Antibody Fv design against a Bacillales acylphosphatase

The binder covers a patch of the target, an acylphosphatase from Bacillales, where a helix lies alongside the edge of a beta sheet. This surface offers both side chains to pack against and exposed backbone to hydrogen-bond with.

Target sequence: MVRYHILVTGKVQGVGFRRFTQKQAVNLKIVGWVRNKLDGTVEIEAEGKPQNMNDFITLLWQGPLRAVVDQVQSQPIRGLKGYRRFVIKRNG

Starting Fv: VH: QVQLVQSGAEVKKPGSSVKVSCKASGYTFTKYIINWVRQAPGQGLEWMGRIALWNDRTDYNGKFKGRVTITADKSTSTAYMELSSLRSEDTAVYYCARLDPVRDPLDYWGQGTLVTVSS VL: DIVMTQTPLSLPVTPGEPASISCRSSKSLQISGGGSNLYWYLQKPGQSPQLLIYQASKRFSGVPDRFSGSGSGTDFTLKISRVEAEDVGVYYCAQNLSPPWTFGGGTKVEIK

Backbone model:
Amino acid sequence: MVRYHILVTGKVQGVGFRRFTQKQAVNLKIVGWVRNKLDGTVEIEAEGKPQNMNDFITLLWQGPLRAVVDQVQSQPIRGLKGYRRFVIKRNG
Amino acid sequence: QVQLVQSGAEVKKPGSSVKVSCKASGYTFTKYIINWVRQAPGQGLEWMGRIALWNDRTDYNGKFKGRVTITADKSTSTAYMELSSLRSEDTAVYYCARLDPVRDPLDYWGQGTLVTVSS
Amino acid sequence: DIVMTQTPLSLPVTPGEPASISCRSSKSLQISGGGSNLYWYLQKPGQSPQLLIYQASKRFSGVPDRFSGSGSGTDFTLKISRVEAEDVGVYYCAQNLSPPWTFGGGTKVEIK
Repeated sequence: MVRYHILVTGKVQGVGFRRFTQKQAVNLKIVGWVRNKLDGTVEIEAEGKPQNMNDFITLLWQGPLRAVVDQVQSQPIRGLKGYRRFVIKRNG
Repeated sequence: QVQLVQSGAEVKKPGSSVKVSCKASGYTFTKYIINWVRQAPGQGLEWMGRIALWNDRTDYNGKFKGRVTITADKSTSTAYMELSSLRSEDTAVYYCARLDPVRDPLDYWGQGTLVTVSS
Repeated sequence: DIVMTQTPLSLPVTPGEPASISCRSSKSLQISGGGSNLYWYLQKPGQSPQLLIYQASKRFSGVPDRFSGSGSGTDFTLKISRVEAEDVGVYYCAQNLSPPWTFGGGTKVEIK
């Protein structure tokens, strides 16, 4: 189990990105959360097995059909929070 | 084990086009992004653009004003960069490089392809 | 475009001595709540660039621990604790936070 903090930049808000992220996370057994940030980015915190995490991050580069993803910045975080599901979190 | 092997050096006249190939091996081609970077003689590195191999989405450095086209053939695990309307200042070594989508660096590079543009 | 400025341009060193290379970006390479999107590459004579450091401070696989990266925001440093003959070449910093991705002008490290 690994934990990542992930920031997605581009045309990524108002295009179904958070719902896409939650769907991919459930399929890959990733737990955590996703939210929109005021700066126009999408922020994610995710926990899962290393292989599934790599696949998850690759899918974020794709995004949903209407998204334009410029960058996915991912950073491993020490320790696990122990999330139990993947949720869409309030904007911050 | 990861390898990016590029096509050989080319000599071109101004106004023509060049298409450089980059054959990948040792990894799952469609899970990565291929970037193209050039280096003029005695100069630094300049990013030209990229292609995401899972959906063929491209992004280009606007400096090239639509002269660059990046494509891929997934059946041969080969990426291509075509530069049109060549000028003498396009004389450079052209590199392909693989982007690791998890860590975001250009982790493996091809050997480079010298393109010389002369009249 | 984010401008990357390296100093010095040339760095002659004696084998076994330390070396230090500075890189400054025109804009913060850190997103709020994220890390630094700063990378270091070495181009040895006659070779293609090779990755040394990613995310400002993390060594790539197979990179000796005499190489270390540090810094945040706009100011970054690559250190070589003891320069060896095989370390000669041109060092580049790079950012991939915002397209177009840009590189520093390079620092030539050579044995004096």

The structures and outcomes described here are predictions from a structural model, plausible but not checked by experiment. Binder residues carry a VH or VL label, and unlabelled residues belong to the target. Numbering runs sequentially along each chain and follows no antibody scheme.

In the starting design, VH I33, VH W54, VH L99, VH P101 and VH D104 gather around W61 on the target helix. VH V102 rests against Y4, N54 and I57, and VH K31 forms a salt bridge with D55. VH R50 and the VL loops reach the neighbouring strands. Each round mutates the current lead, meaning the best design so far.

Round 1. VL L29Y with VL N96H probably makes little or no difference to binding. VL position 29, in CDR-L1, has no lasting contact with the target as either leucine or tyrosine. VL position 96, in CDR-L3, hydrogen-bonds to Q71 through its backbone, and histidine keeps that bond. The unchanged contacts fit the neutral result, and the starting design remains the current lead.

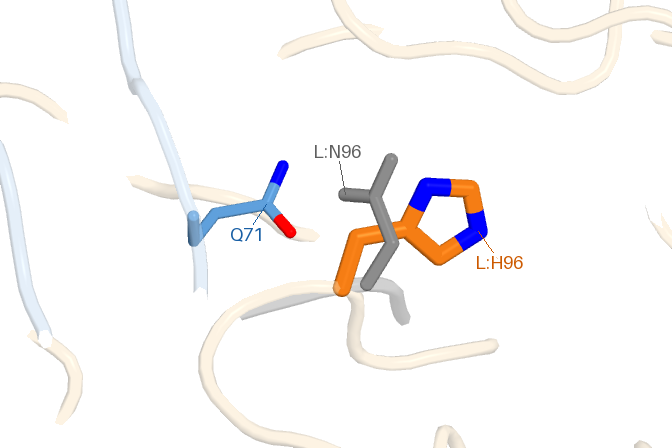
VL N96H beside target Q71, with the old side chain in gray, the new one in orange and the target in blue. Throughout, dashed lines are the polar contacts of just the one model drawn; some don't hold up in repeat predictions, and the text doesn't count them.

Round 2. When VH R57S, VH R103I and VL N96D are applied, binding should weaken sharply. In the current lead, VH R57 in CDR-H2 has no settled contact, VH R103 in CDR-H3 only grazes S74, and VL N96 makes its backbone bond to Q71. The variant cannot be placed reliably on the target, so its contacts are unknown. Removing two arginines and adding an aspartate makes the binder more negative, which may be unfavorable near D70. The mutations are dropped.

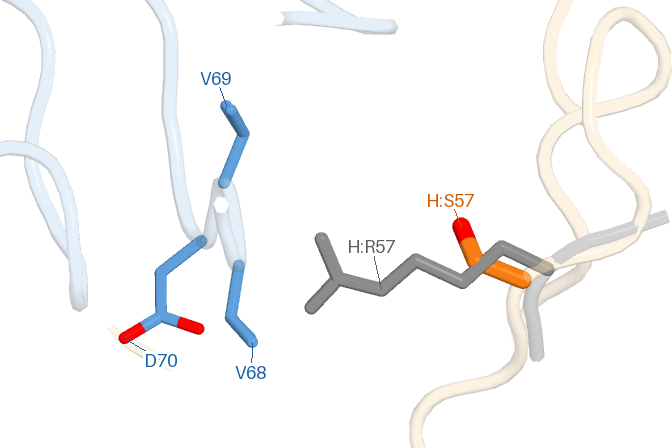
VH R57S near target V68, V69 and D70, with the variant laid onto the earlier design's pose.

Round 3. As a variant of the current lead, VL S32T with VL G35A is predicted to be a stronger binder. Both CDR-L1 positions keep their backbone hydrogen bonds, VL T32 to K37 and VL A35 to Q73, so these contacts do not explain the gain. Threonine and alanine allow less backbone freedom than serine and glycine, and may steady the loop against the sheet. This variant becomes the current lead.

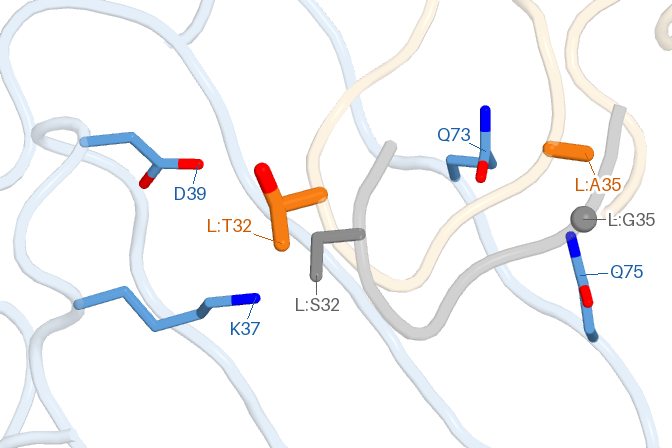
VL S32T and VL G35A with target K37, D39, Q73 and Q75.

Round 4. It seems from the model that the variant with VH R57M, VH P101L and VH D104T binds far less strongly than the current lead. In that lead, VH R57 now hydrogen-bonds to the backbone of Q62 and A67. In CDR-H3, VH P101 lies against W61 and makes a backbone bond to it, while VH D104 leans on Q71. No dependable pose emerges for the variant. Methionine cannot replace arginine's side-chain hydrogen bonds, but any of the three mutations could contribute, and the set is discarded.

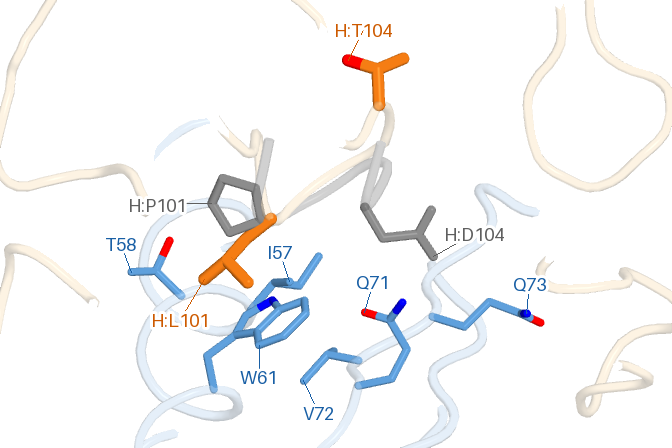
VH P101L and VH D104T near target T58, W61 and Q71 to Q73, with the variant superimposed on the earlier design's pose.

Round 5. The binder with VH N55D and VL G33D should bind much less avidly than the current lead. VH N55 in CDR-H2 just brushes Q62, and VL G33 in CDR-L1 lies at the fringe of H5, L7 and K37. An aspartate might in principle pair with K37, but the model finds no convincing placement for the variant. The loop may need glycine's small size or flexibility, or the added charges may be costly. Neither mutation is kept.

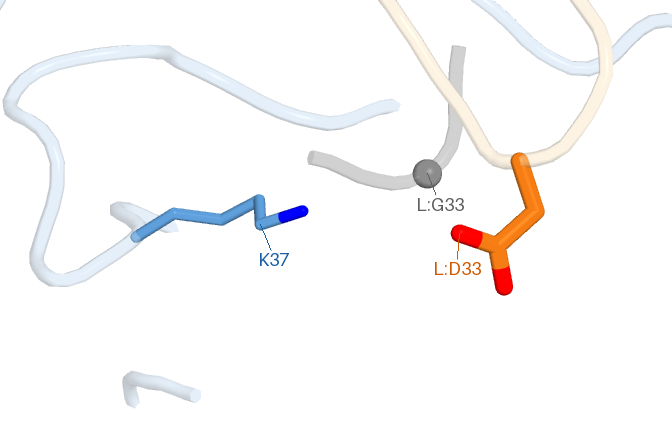
VL G33D near target K37, with the variant laid onto the earlier design's pose.

Round 6. According to the prediction, VH N55D with VH P101I makes the binder worse at holding the target. VH D55 stays at the margin of Q62, like the asparagine before it. VH I101 preserves proline's contacts with W61 and also reaches T58. Elsewhere, however, VH R57 loses its bonds to the backbone of Q62 and A67, and VL T32 loses its bond to K37. The extra packing may come with a shift that costs more than it gains, though the two mutations cannot be separated. The current lead stands.

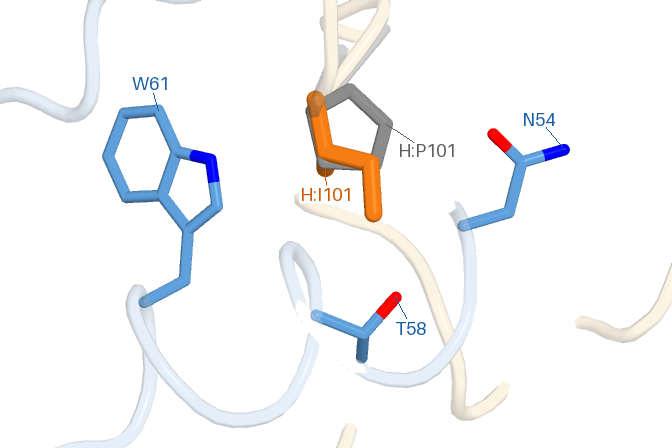
VH P101I with target N54, T58 and W61.

Round 7. VH R50Y with VL L97I probably impairs binding severely. VH R50, in CDR-H2, hydrogen-bonds to the backbone of V69 and D70, whereas tyrosine only skims V69. VL position 97, in CDR-L3, has the same faint contact with T9, D70 and Q71 before and after. Losing the arginine is thus the likelier cause, since its long side chain ends in a group of donors well suited to exposed backbone carbonyls. The pair is dropped.

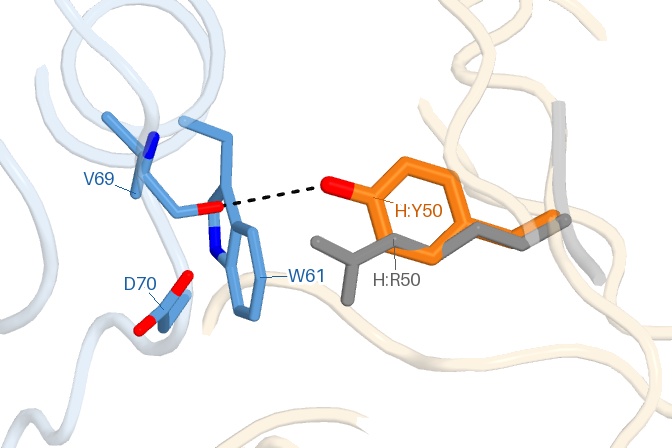
VH R50Y with target W61, V69 and D70.

Round 8. When VH P101Y, VH D104T and VL S36Q are applied, the hold on the target should weaken greatly. Beforehand, VH P101 sits against W61, VH D104 sits against Q71, and VL S36 in CDR-L1 scarcely reaches Q73. The variant's pose is too uncertain to interpret. Tyrosine may be too bulky beside the helix, and VH D104T is also suspect because it appears in round 4, but neither is tested alone. The current lead is unchanged.

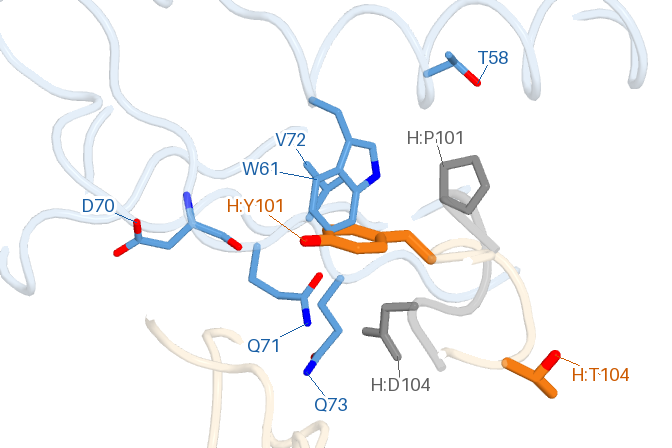
VH P101Y and VH D104T near target T58, W61 and D70 to Q73, with the variant superimposed on the earlier design's pose.

Round 9. As a variant of the current lead, VH K31R with VH V102Y is a much weaker binder in the model. Arginine keeps the CDR-H1 salt bridge to D55. In CDR-H3, tyrosine keeps valine's packing against N54 and I57 and its backbone bond to S74. The contacts leave the loss unexplained, although a large ring may fit poorly where valine nestles between helix and strand. Neither mutation is carried forward.

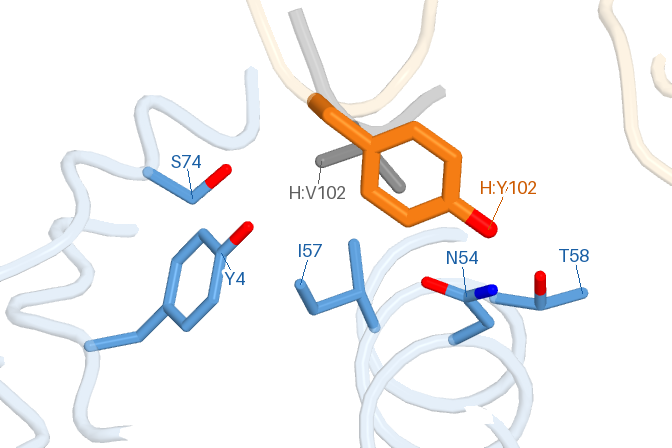
VH V102Y with target Y4, N54, I57, T58 and S74.

Round 10. The variant with VH D104E and VL N37D seems, as modelled, to bind far less strongly than the current lead. In that lead, VH D104 contacts Q71 and VL N37 in CDR-L1 hydrogen-bonds to Q73. The variant has no trustworthy pose for comparison. It lengthens one acidic side chain and turns an amide into another, which could leave poorly compensated charge against the same strand. Both mutations are dropped.

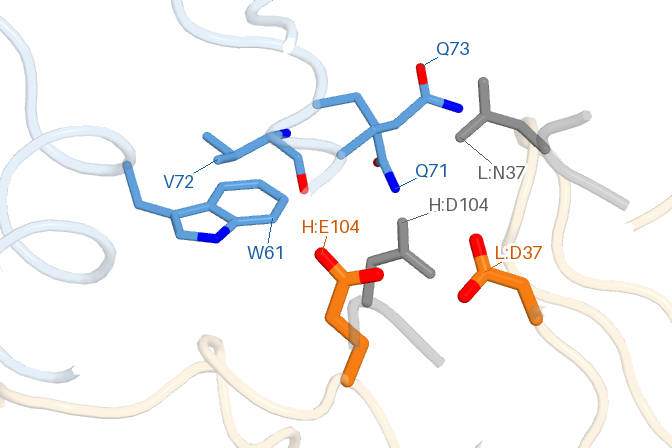
VH D104E and VL N37D with target W61, Q71, V72 and Q73.

Round 11. The binder with VH P101L, VH D104N and VL P99V should bind more avidly than the current lead. VH L101 retains the packing and backbone bond to W61 and adds contact with T58. VH N104 exchanges packing against Q71 for a hydrogen bond to the backbone of V72, plausibly because an amide can donate to a carbonyl where aspartate cannot. In CDR-L3, VL V99 gives up proline's contact with D70. Elsewhere, VL T32 gains packing and a backbone bond with H5, and VL I31 trades L7 for Q75, while VH W54 leaves T58 and VH R57 loses its bond to Q62. No single mutation can take the credit, but the result shows that VH P101L, also present in round 4, is acceptable with other partners. This variant becomes the current lead.

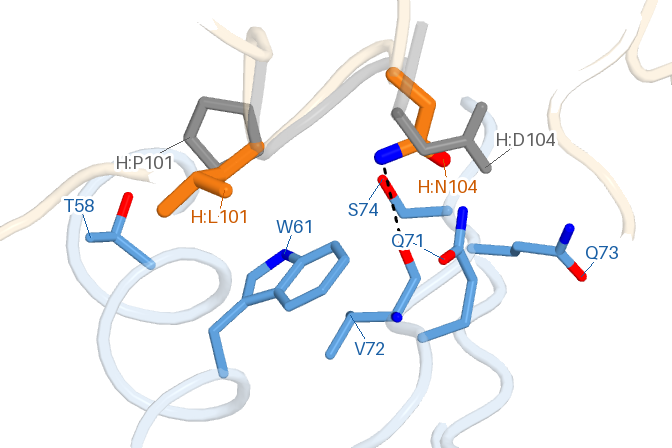
VH P101L and VH D104N with target T58, W61 and Q71 to S74.

Round 12. According to the prediction, VH R50L with VH V102Q makes the binder far worse at holding the target. Leucine cannot reproduce arginine's bond to the D70 backbone and makes no stable contact. VH Q102 keeps the contacts with I57 and S74 and replaces packing against N54 with a hydrogen bond. CDR-L1 also slips back toward L7 and K37, losing contacts with H5 and Q75. Together with round 7, this suggests that VH R50 matters, although a polar residue at VH position 102 may add to the cost. The current lead stays.

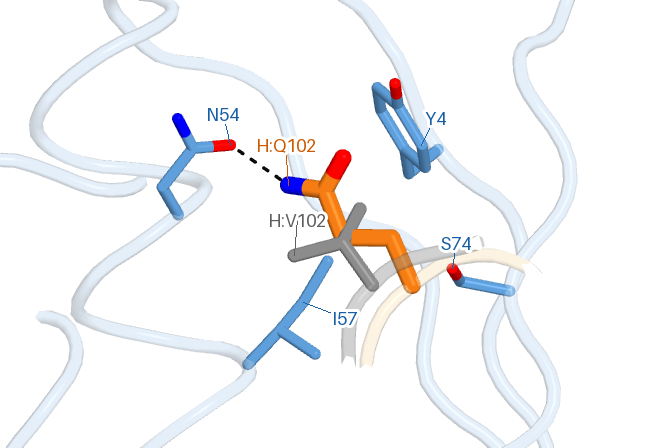
VH V102Q with target Y4, N54, I57 and S74.

Round 13. VH R57H with VH L99T probably impairs binding badly. In the current lead, VH R57 bonds to the V69 backbone and forms a salt bridge with D70, while VH L99 in CDR-H3 presses against W61. Neither replacement stays in contact with the target. Histidine is shorter and mostly uncharged, and threonine offers less nonpolar surface, so each could weaken a separate anchor. VH N104 picks up packing with W61 and Q71, and VL I31 moves from Q75 to L7, but VL T32 lets go of H5. The pair is discarded.

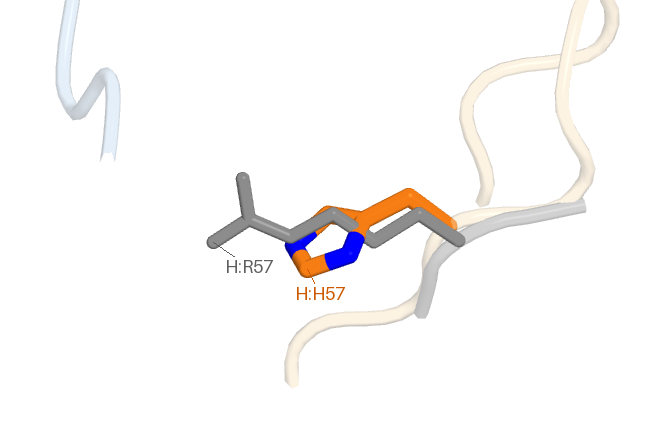
VH R57H, with the old binder laid onto the new pose and no target residue close enough to be drawn.

Round 14. When VH R103H and VL T32P are applied, binding should strengthen. VH R103 has no consistent contact, whereas histidine both packs against Y4 and hydrogen-bonds to it, as suits a polar ring beside a tyrosine. VL P32 keeps the backbone bond to H5, adds one to Q75, and moves its packing from H5 to L7. VL G34 also gains a backbone bond to Q75, as VL I31 loses its packing there. Proline may fix the loop in a shape that matches the sheet, but either mutation could account for the gain. Both enter the current lead.

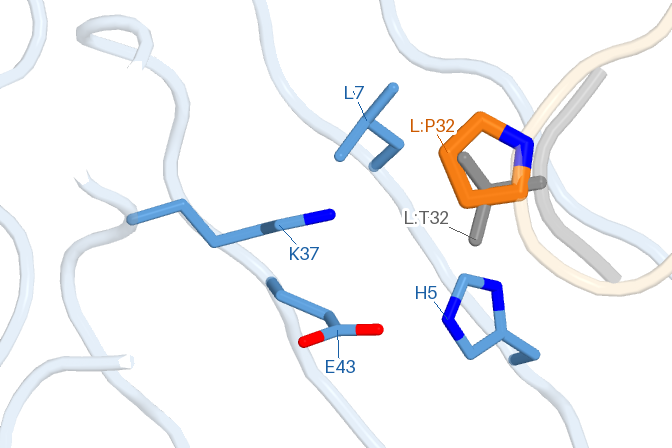
VL T32P with target H5, L7, K37 and E43.

Round 15. As a variant of the current lead, VH N104Q with VL Q55E is expected to be a far weaker binder. VH Q104 keeps the bond to the V72 backbone, and adds packing against W61 and a bond to Q73. In CDR-L2, VL E55 loses glutamine's bond to the S74 backbone and only grazes S74, Q75 and P76. VL P32 gains packing with H5, but the bonds from VH H103 to Y4 and from VL P32 and VL G34 to Q75 disappear. Loss of the amide donor, or displacement by the longer VH side chain, may unsettle these neighbours. Neither mutation is kept.

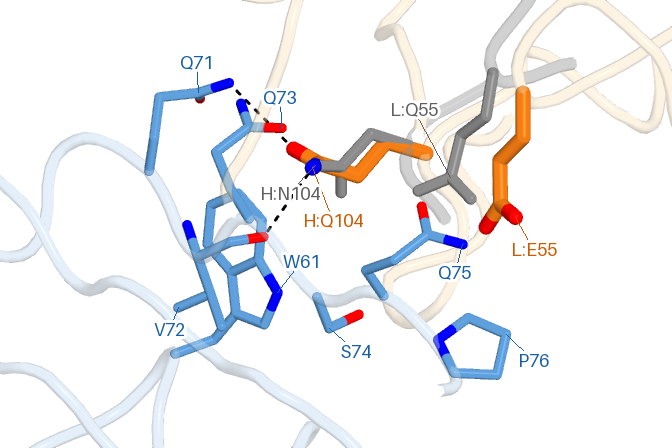
VH N104Q and VL Q55E with target W61 and Q71 to P76.

The best design overall comes from round 14 and is predicted to bind far better than the start, with a confidently modelled interface. Relative to the start, it carries VH P101L, VH R103H, VH D104N, VL S32P, VL G35A and VL P99V.

Final Fv: VH: QVQLVQSGAEVKKPGSSVKVSCKASGYTFTKYIINWVRQAPGQGLEWMGRIALWNDRTDYNGKFKGRVTITADKSTSTAYMELSSLRSEDTAVYYCARLDLVHNPLDYWGQGTLVTVSS VL: DIVMTQTPLSLPVTPGEPASISCRSSKSLQIPGGASNLYWYLQKPGQSPQLLIYQASKRFSGVPDRFSGSGSGTDFTLKISRVEAEDVGVYYCAQNLSVPWTFGGGTKVEIK

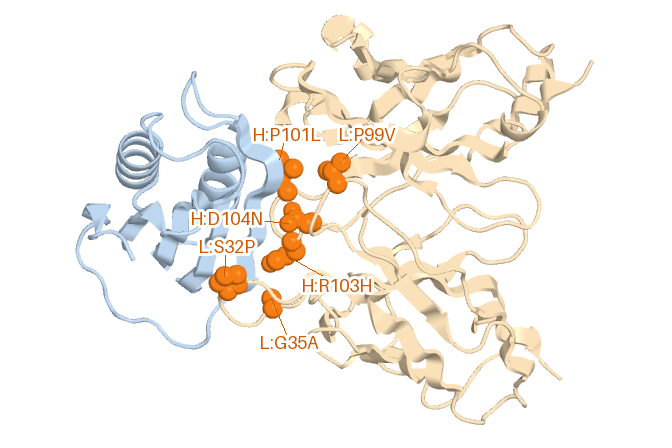
The final complex, with the target in pale blue, the binder in pale orange and side chains that differ from the start as orange spheres.

On the helix, the predictions favor a nonpolar enclosure for W61, supplied by VH I33, VH W54, VH L99 and VH L101. Next to it, they favor a compact valine at VH position 102 against N54 and I57, and a histidine at VH position 103 against Y4.

Along the strands, they favor hydrogen-bond donors: arginines at VH positions 50 and 57 for the stretch from V68 to Q71, asparagine at VH position 104 for the V72 backbone, and glutamine at VL position 55 for the S74 backbone. CDR-L1 engages H5 and Q75 largely through its own backbone, and fares best with proline at VL position 32 and alanine at VL position 35.

The predictions argue against replacing those arginines, shrinking VH L99, placing tyrosine at VH position 101 or 102, or adding acidic residues around the interface. Since every round combines mutations, these preferences for individual positions remain inferences.